# Substitutions in an antibody against a Streptomyces protein

The target was an alpha-L-fucosidase C-terminal domain-containing protein from Streptomyces.

Target sequence: MAQLGDDVRFTVRPDKAFYIHSLTRPGAKLTVEAPVPVRAGDRVTMLGHDRPLTWTVSNGALVIDVPEAARRAGRHVWVFEVQWHG

Starting antibody Fv, numbered sequentially along each chain: VH: EVQLVQSGAEVKKPGESLKISCKGSGYSSDNYRIGWVRQMPGKGLEWMGDIFPLIDYPTYSEKFKVQVTISADKSISTAYLQWSSLKASDTAMYYCARRKVSVGLYPRGPFDYWGQGTLVTVSS VL: DIVMTQTPLSLSVTPGQPASISCRSSQSLVDSGGYTSLHWYLQKPGQSPQLLIYKVSNRASGVPDRFSGSGSGTDFTLKISRVEAEDVGVYYCSQMYDYSFTFGQGTKVEIK

The two are predicted to dock like this:
Amino acid sequence: MAQLGDDVRFTVRPDKAFYIHSLTRPGAKLTVEAPVPVRAGDRVTMLGHDRPLTWTVSNGALVIDVPEAARRAGRHVWVFEVQWHG
Amino acid sequence: EVQLVQSGAEVKKPGESLKISCKGSGYSSDNYRIGWVRQMPGKGLEWMGDIFPLIDYPTYSEKFKVQVTISADKSISTAYLQWSSLKASDTAMYYCARRKVSVGLYPRGPFDYWGQGTLVTVSS
Amino acid sequence: DIVMTQTPLSLSVTPGQPASISCRSSQSLVDSGGYTSLHWYLQKPGQSPQLLIYKVSNRASGVPDRFSGSGSGTDFTLKISRVEAEDVGVYYCSQMYDYSFTFGQGTKVEIK
């Protein structure tokens, strides 16, 4: 399995959002090692997908559920927006 | 080549503040966390916490979370460890080390590169 | 916190002879994917720690093949098939399974 930096990139807009850029089609779950600044009720969305994605935090990792429609919506990159709470 | 260069040795008195630094080069800091590890004189290694510099967001060992502040300045590829009020018991060697952020894989990777260490001596 | 226990705490070895260091965790380090975040570091006298073995059995870049790691669950072993003078130092195992990373106490290896 590829390590981070092979096919995923991160960017940030301070006090706005943390962005995850997957350069390959993600599976049904995308896991990112915490700490990632999320709290209960925070939104996770994906570019080109109209509904917020469900997510959990488990053992220091953010786990994002990526439905089939979201996985199919990307072509070359899948961009996830995670609300920022510093 | 990957380098982590730490600030120089410090001699301080109890009650003084201190901020030490760890500057990374030779790699993209966007994909790595910087951890801080304490080694008291003649003792083993203790993880204090780490930080993902891209978002300036630290995680602390429970033992250290009220004793130190971990921060980062991504624009100069530098992580910091700081005390607001040093104690004699803070006398130790402090190392920084990098670790790749895990995505899609559960197993966490190791600290693969370490700084040279910063000796902090706190005495009256 | 997961307690990492190393045995022995000190070894005195004749050059060319094998050495073996045991590391035991207070709970299983096997994650839900079947992987184990157990790493070994060497701190040579007067130096920073350096990565030796990662994820139980993988040698870090530049580490000689006389070093090997093995184990599973709670019991792990670092072996040096033939100890050389440059292998002197303190060896630490470390778990990164739980996000409160811990190290073993260290095993000091000396040449006699």

All structures and binding effects here were computed, so they are plausible estimates rather than measurements.

## 1. Heavy-chain Y106S

Y106S left predicted binding about level with the starting design. Neither tyrosine nor serine made steady target contact from this CDR-H3 position, which may explain why losing the ring mattered little.

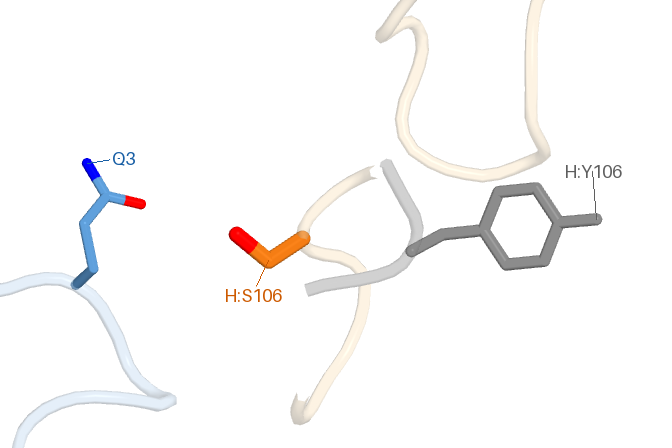
Heavy-chain Y106S near target Gln3, with the old binder overlaid on the new pose (old side chain gray, new orange, target blue). Here and below, any dashes link polar atoms that lie close in one sampled model; the description keeps to bonds found in a majority of the models.

## 2. Heavy-chain R33W

R33W was predicted to weaken binding. The original CDR-H1 arginine rested against target Pro35. The tryptophan mutant could not be placed reliably, so its contacts offered no explanation.

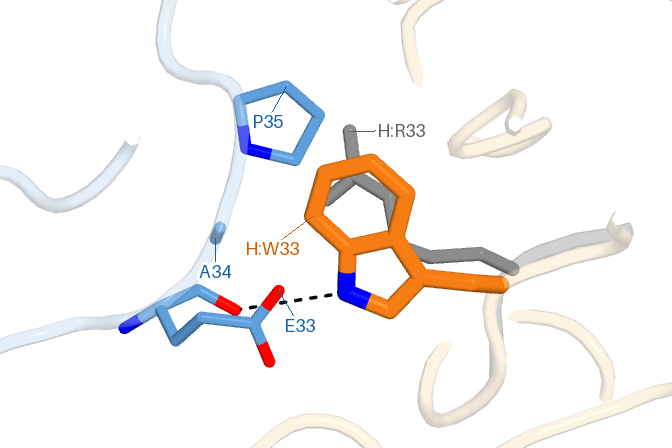
Heavy-chain R33W beside target Glu33, Ala34 and Pro35.

## 3. Heavy-chain R33L

R33L came out ahead in the prediction and became the running best. Leucine kept the contact with target Pro35, while heavy-chain Phe52 gained target Ala34 and Pro35, and heavy-chain Val101 also reached that alanine. A compact, uncharged side chain probably suited this nonpolar patch, although heavy-chain Ser102 lost a hydrogen bond to target Glu33.

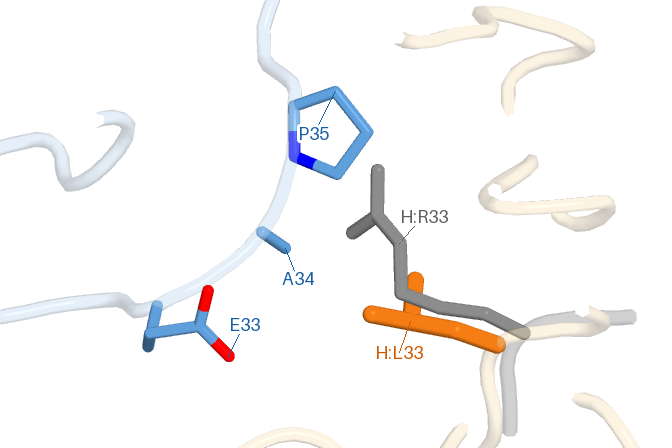
Heavy-chain R33L beside target Glu33, Ala34 and Pro35.

## 4. Heavy-chain L54W

With L54W, predicted binding weakened sharply. The CDR-H2 leucine had lain against target Phe10 and Val12. Tryptophan still touched Phe10 and hydrogen-bonded to its backbone, but lost Val12, suggesting that fit mattered more than an added bond.

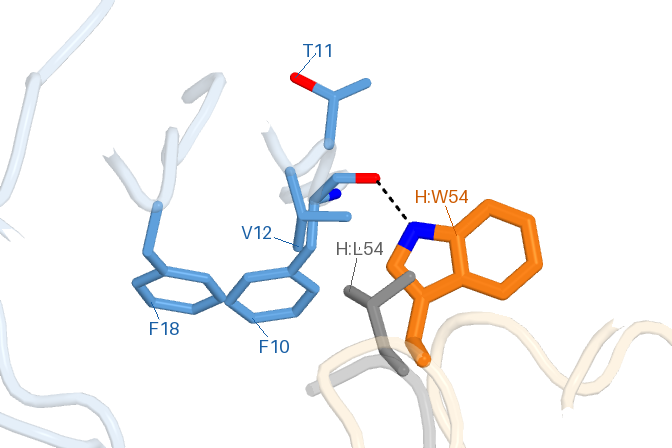
Heavy-chain L54W with target Phe10, Thr11, Val12 and Phe18.

## 5. Heavy-chain L54F

L54F fell far behind the running best in the prediction. Phenylalanine retained target Phe10 and Val12 and added Thr11, so contacts alone did not explain the drop. Both aromatic replacements may have fitted this strand less comfortably than leucine.

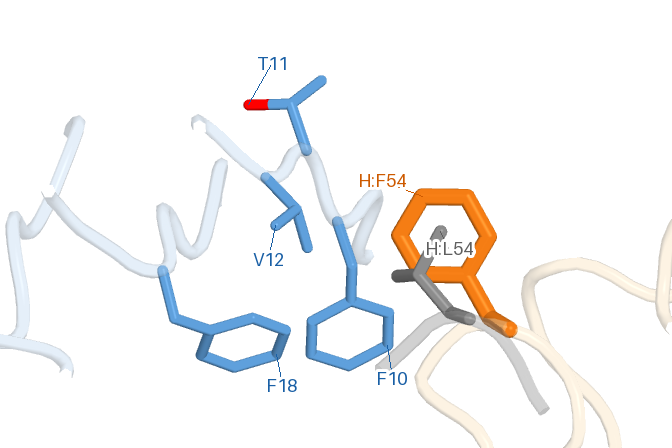
Heavy-chain L54F with target Phe10, Thr11, Val12 and Phe18.

## 6. Heavy-chain F52M + L54G + Y106N

F52M + L54G + Y106N was predicted to weaken binding greatly. Heavy-chain Phe52 had spanned target Phe10, Phe18, Ala34 and Pro35; methionine kept only Phe10. Heavy-chain Gly54 merely grazed target Val12, and heavy-chain Asn106 loosened the contacts tyrosine by now made with target Gln3 and Leu4. Lost packing was the likely cost, though no substitution could be singled out.

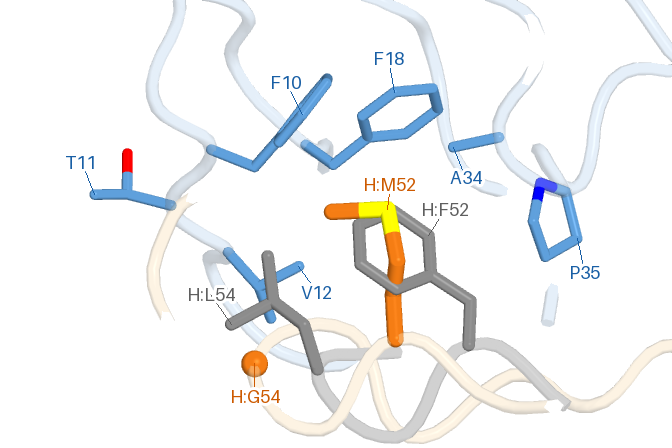
Heavy-chain F52M + L54G among target Phe10, Val12, Phe18, Ala34 and Pro35.

## 7. Heavy-chain R99N + R108S, light-chain Y99H

Heavy-chain R99N + R108S with light-chain Y99H came out far behind in the prediction. Heavy-chain Arg108 had formed a salt bridge with target Glu33, which heavy-chain Arg99 only brushed, and light-chain Tyr99 had engaged target Asn59 and Gly60. Removing positive charge may have hurt, but the mutant's placement was too uncertain to tell.

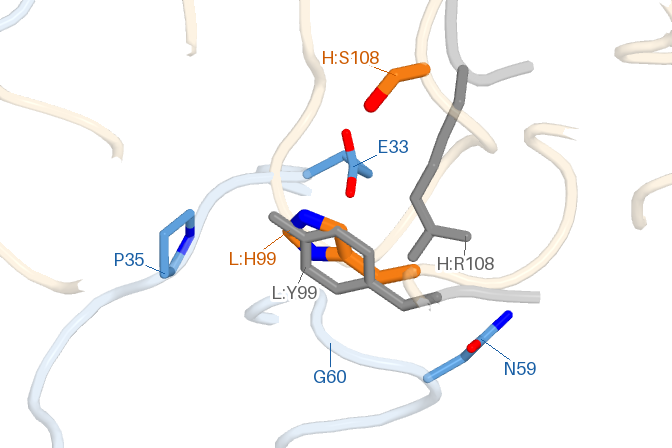
Light-chain Y99H and heavy-chain R108S overlaid on the earlier pose, near target Glu33, Pro35, Asn59 and Gly60.

## 8. Heavy-chain L33D + Y106L, light-chain Y99R

Combining heavy-chain L33D + Y106L with light-chain Y99R greatly weakened predicted binding. Heavy-chain Asp33 lost leucine's contact with target Pro35, and heavy-chain Leu106 lost tyrosine's with target Leu4. Light-chain Arg99 gave up a backbone hydrogen bond to target Asn59 and contact with Gly60. Any of these losses could have contributed.

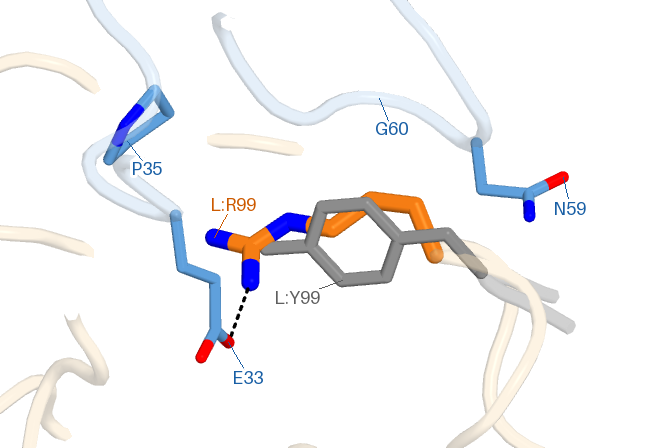
Light-chain Y99R near target Glu33, Pro35, Asn59 and Gly60.

## 9. Heavy-chain L33R, light-chain D31N

The prediction put heavy-chain L33R with light-chain D31N behind the running best. The restored arginine only skimmed target Ala34 and Pro35, and heavy-chain Phe52 lost that proline. Light-chain position 31 made no steady target contact either way, so, given mutant 3, arginine was the likelier cause.

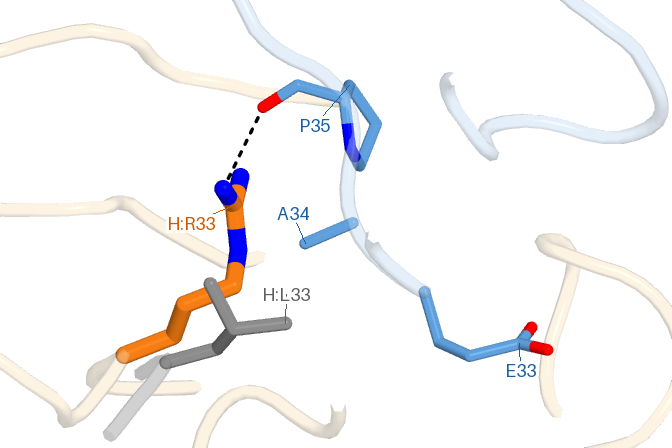
Heavy-chain L33R beside target Glu33, Ala34 and Pro35.

## 10. Heavy-chain I55V + L105Q

I55V + L105Q was predicted to strengthen binding, and both substitutions joined R33L in the running best. In CDR-H2, the shorter valine kept target Phe18 and Trp84 while trading Val12 for Pro37. Heavy-chain position 105 had no steady target contact before or after. Elsewhere, heavy-chain Thr59 reached target Pro35 and heavy-chain Val103 reached target Phe10. The interface may have settled more snugly, but neither substitution was tested alone.

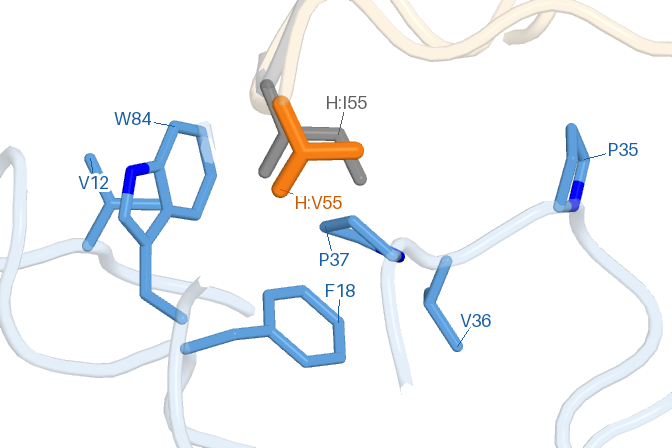
Heavy-chain I55V among target Val12, Phe18, Pro37 and Trp84.

## 11. Heavy-chain F52N + G104T

F52N + G104T landed far behind in the prediction. Heavy-chain Asn52 hydrogen-bonded to the backbone of target Pro35, but surrendered phenylalanine's broad nonpolar contacts. Heavy-chain Thr104 lost glycine's backbone hydrogen bond with target Thr31. Either loss could have been costly.

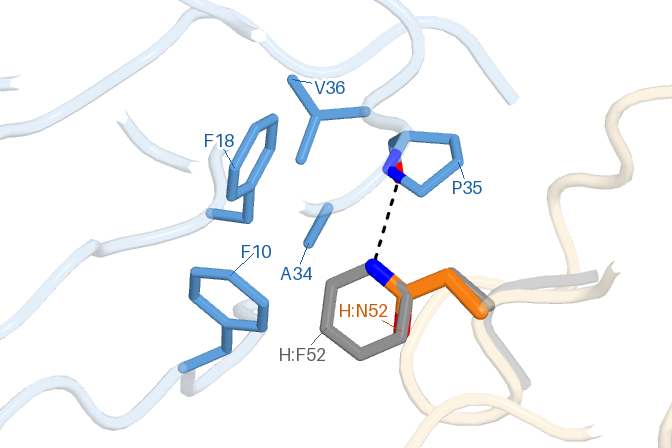
Heavy-chain F52N among target Phe10, Phe18, Ala34, Pro35 and Val36.

## 12. Heavy-chain N31Q + L33K, light-chain D31N

Heavy-chain N31Q + L33K with light-chain D31N was predicted to weaken binding severely. Heavy-chain Gln31 gained a hydrogen bond to the backbone of target Val8, while heavy-chain Lys33 exchanged leucine's contacts with target Ala34 and Pro35 for a salt bridge to Glu33. Light-chain Asn31 found no steady partner. The new polar bonds apparently could not replace the nonpolar fit.

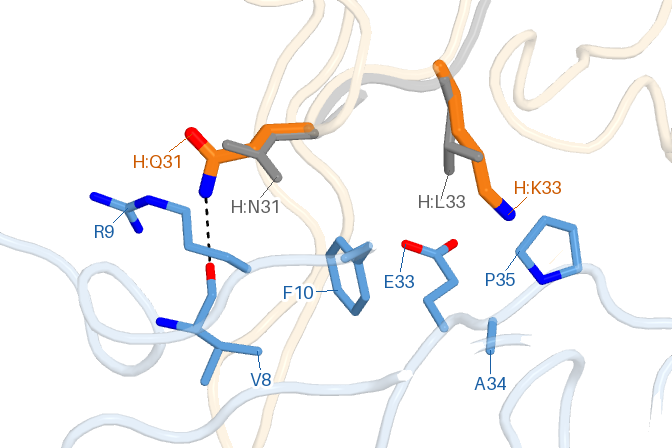
Heavy-chain N31Q + L33K with target Val8, Phe10, Glu33, Ala34 and Pro35.

## 13. Heavy-chain V101T

V101T came out behind in the prediction. The CDR-H3 valine had touched target Phe10 and Ala34, whereas threonine kept only Ala34. The two side chains are similar in size, so replacing a methyl with a hydroxyl probably made this one too polar for the site.

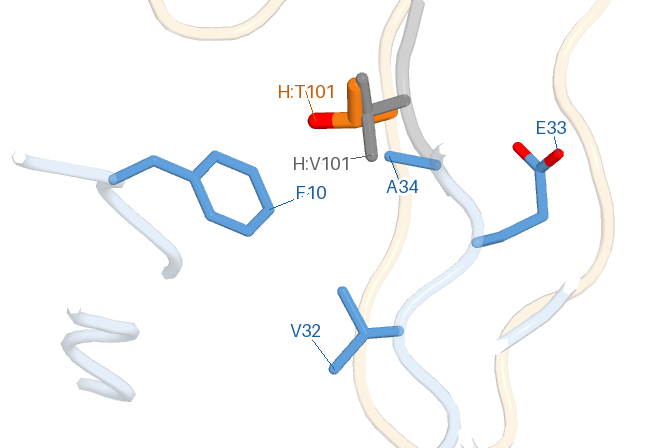
Heavy-chain V101T near target Phe10, Val32, Glu33 and Ala34.

## 14. Heavy-chain P107L, light-chain Y97T

Heavy-chain P107L with light-chain Y97T made little predicted difference and was not kept. The proline had only brushed target Leu4, and its replacement made no steady contact. Light-chain Thr97 preserved the backbone hydrogen bond to target Asn59, which apparently needed no aromatic ring.

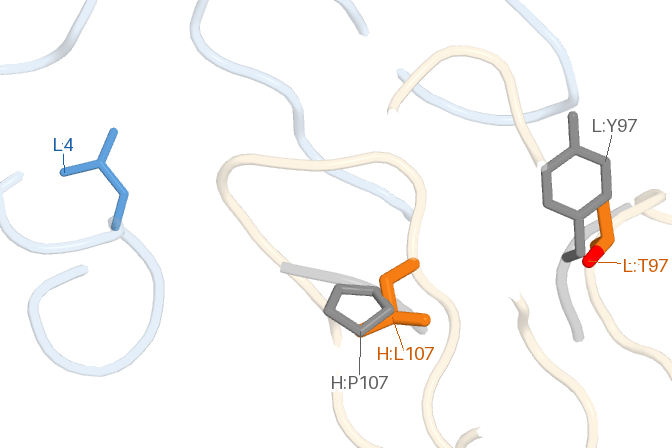
Light-chain Y97T and heavy-chain P107L, shown with target Leu4.

## 15. Heavy-chain R108S

R108S alone sharply weakened predicted binding. The CDR-H3 arginine had lain against target Glu33, formed a salt bridge with it and hydrogen-bonded to the backbone of target Asn59. Serine offered only a backbone hydrogen bond to that glutamate, suggesting that arginine's charge and reach mattered.

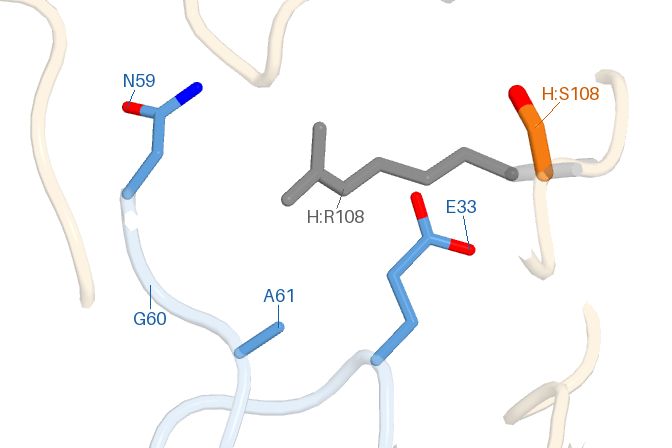
Heavy-chain R108S near target Glu33, Asn59, Gly60 and Ala61.

## 16. Heavy-chain D30T + T59F + G104S

D30T + T59F + G104S moved ahead in the prediction and was carried into the running best. Heavy-chain Phe59 kept threonine's contact with target Pro35 and added Gly60. Heavy-chain Ser104 preserved the backbone bond with target Thr31, and heavy-chain Thr30, like aspartate, only grazed target Phe10. Next door, heavy-chain Asn31 gained contact with that phenylalanine and a hydrogen bond to the backbone of target Val8. The gain could not be assigned to one substitution.

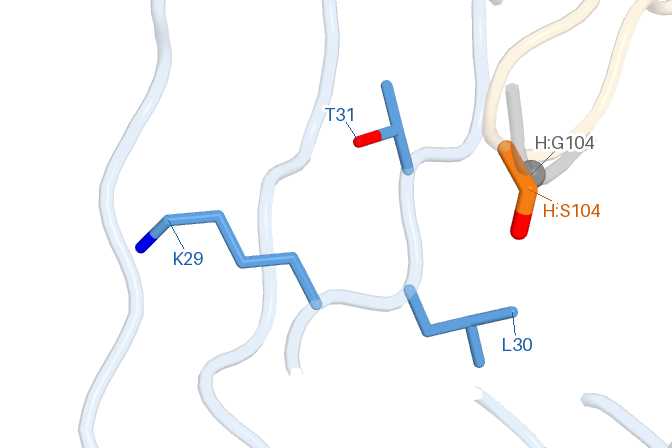
Heavy-chain G104S beside target Lys29, Leu30 and Thr31.

## 17. Heavy-chain F59T + S102A + G109I

F59T + S102A + G109I roughly tied with the running best in the prediction and was not adopted. Heavy-chain Thr59 lost target Gly60 but kept Pro35, hinting that the ring was dispensable. Heavy-chain Ala102 no longer rested against target Glu33 but retained their backbone hydrogen bond. Heavy-chain position 109 remained without steady target contact.

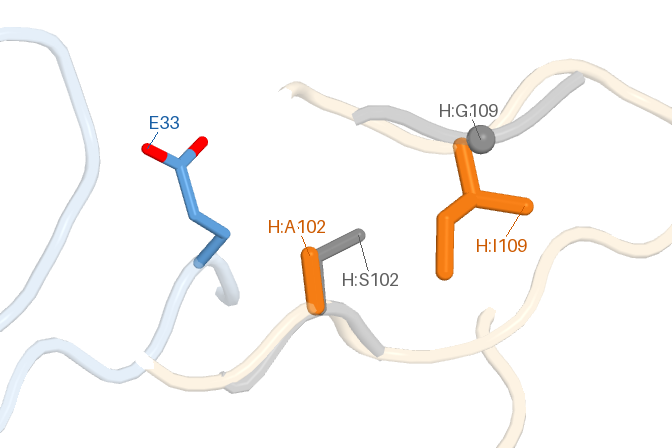
Heavy-chain S102A + G109I, shown with target Glu33.

## 18. Heavy-chain G109I

G109I alone left predicted binding essentially unchanged, and the running best stood. Unlike glycine, this CDR-H3 isoleucine reached target Leu4, but the added contact brought no evident benefit.

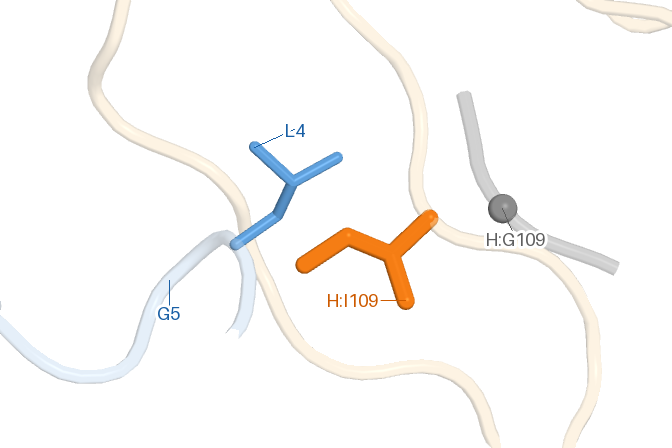
Heavy-chain G109I near target Leu4 and Gly5.

## The final design and what the predictions favored

The overall best carried heavy-chain D30T + R33L + I55V + T59F + G104S + L105Q. It came out far ahead of the start in the prediction, with a confidently modelled interface.

Final sequence: VH: EVQLVQSGAEVKKPGESLKISCKGSGYSSTNYLIGWVRQMPGKGLEWMGDIFPLVDYPFYSEKFKVQVTISADKSISTAYLQWSSLKASDTAMYYCARRKVSVSQYPRGPFDYWGQGTLVTVSS VL: DIVMTQTPLSLSVTPGQPASISCRSSQSLVDSGGYTSLHWYLQKPGQSPQLLIYKVSNRASGVPDRFSGSGSGTDFTLKISRVEAEDVGVYYCSQMYDYSFTFGQGTKVEIK

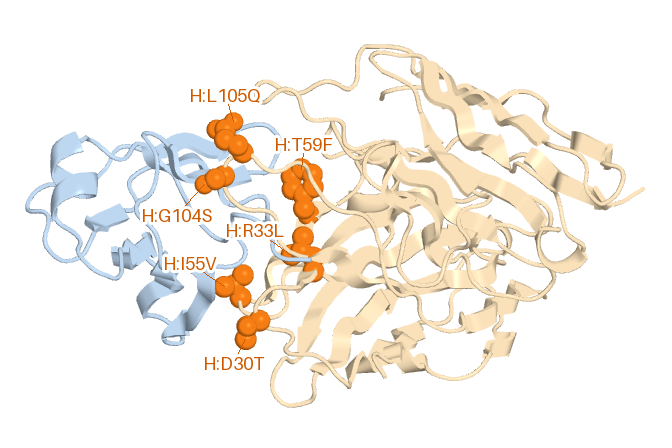
The final complex, with the target pale blue, the binder pale orange and side chains that differ from the start as orange spheres.

Against the target's nonpolar surface around Phe10, Phe18, Ala34 and Pro35, the predictions favored closely fitted hydrophobic side chains. On the heavy chain, these were leucines at 33 and 54, valine at 101 and, judging only from combined substitutions, phenylalanine at 52 and valine at 55.

They also favored the long, positive heavy-chain Arg108 opposite target Glu33. Backbone hydrogen bonds joined heavy-chain 102 and 104 to target Glu33 and Thr31, and persisted with small residues: serine or alanine at 102, glycine or serine at 104. Light-chain 97 and 99 held target Asn59, with threonine tolerated at 97 and tyrosine retained at 99.

The choices to avoid, by these predictions, were charge or great bulk at heavy-chain 33, aromatic rings at 54, added polarity at 101 and loss of the arginine at 108. Mutants that traded the central nonpolar contacts for new hydrogen bonds or salt bridges consistently came out behind.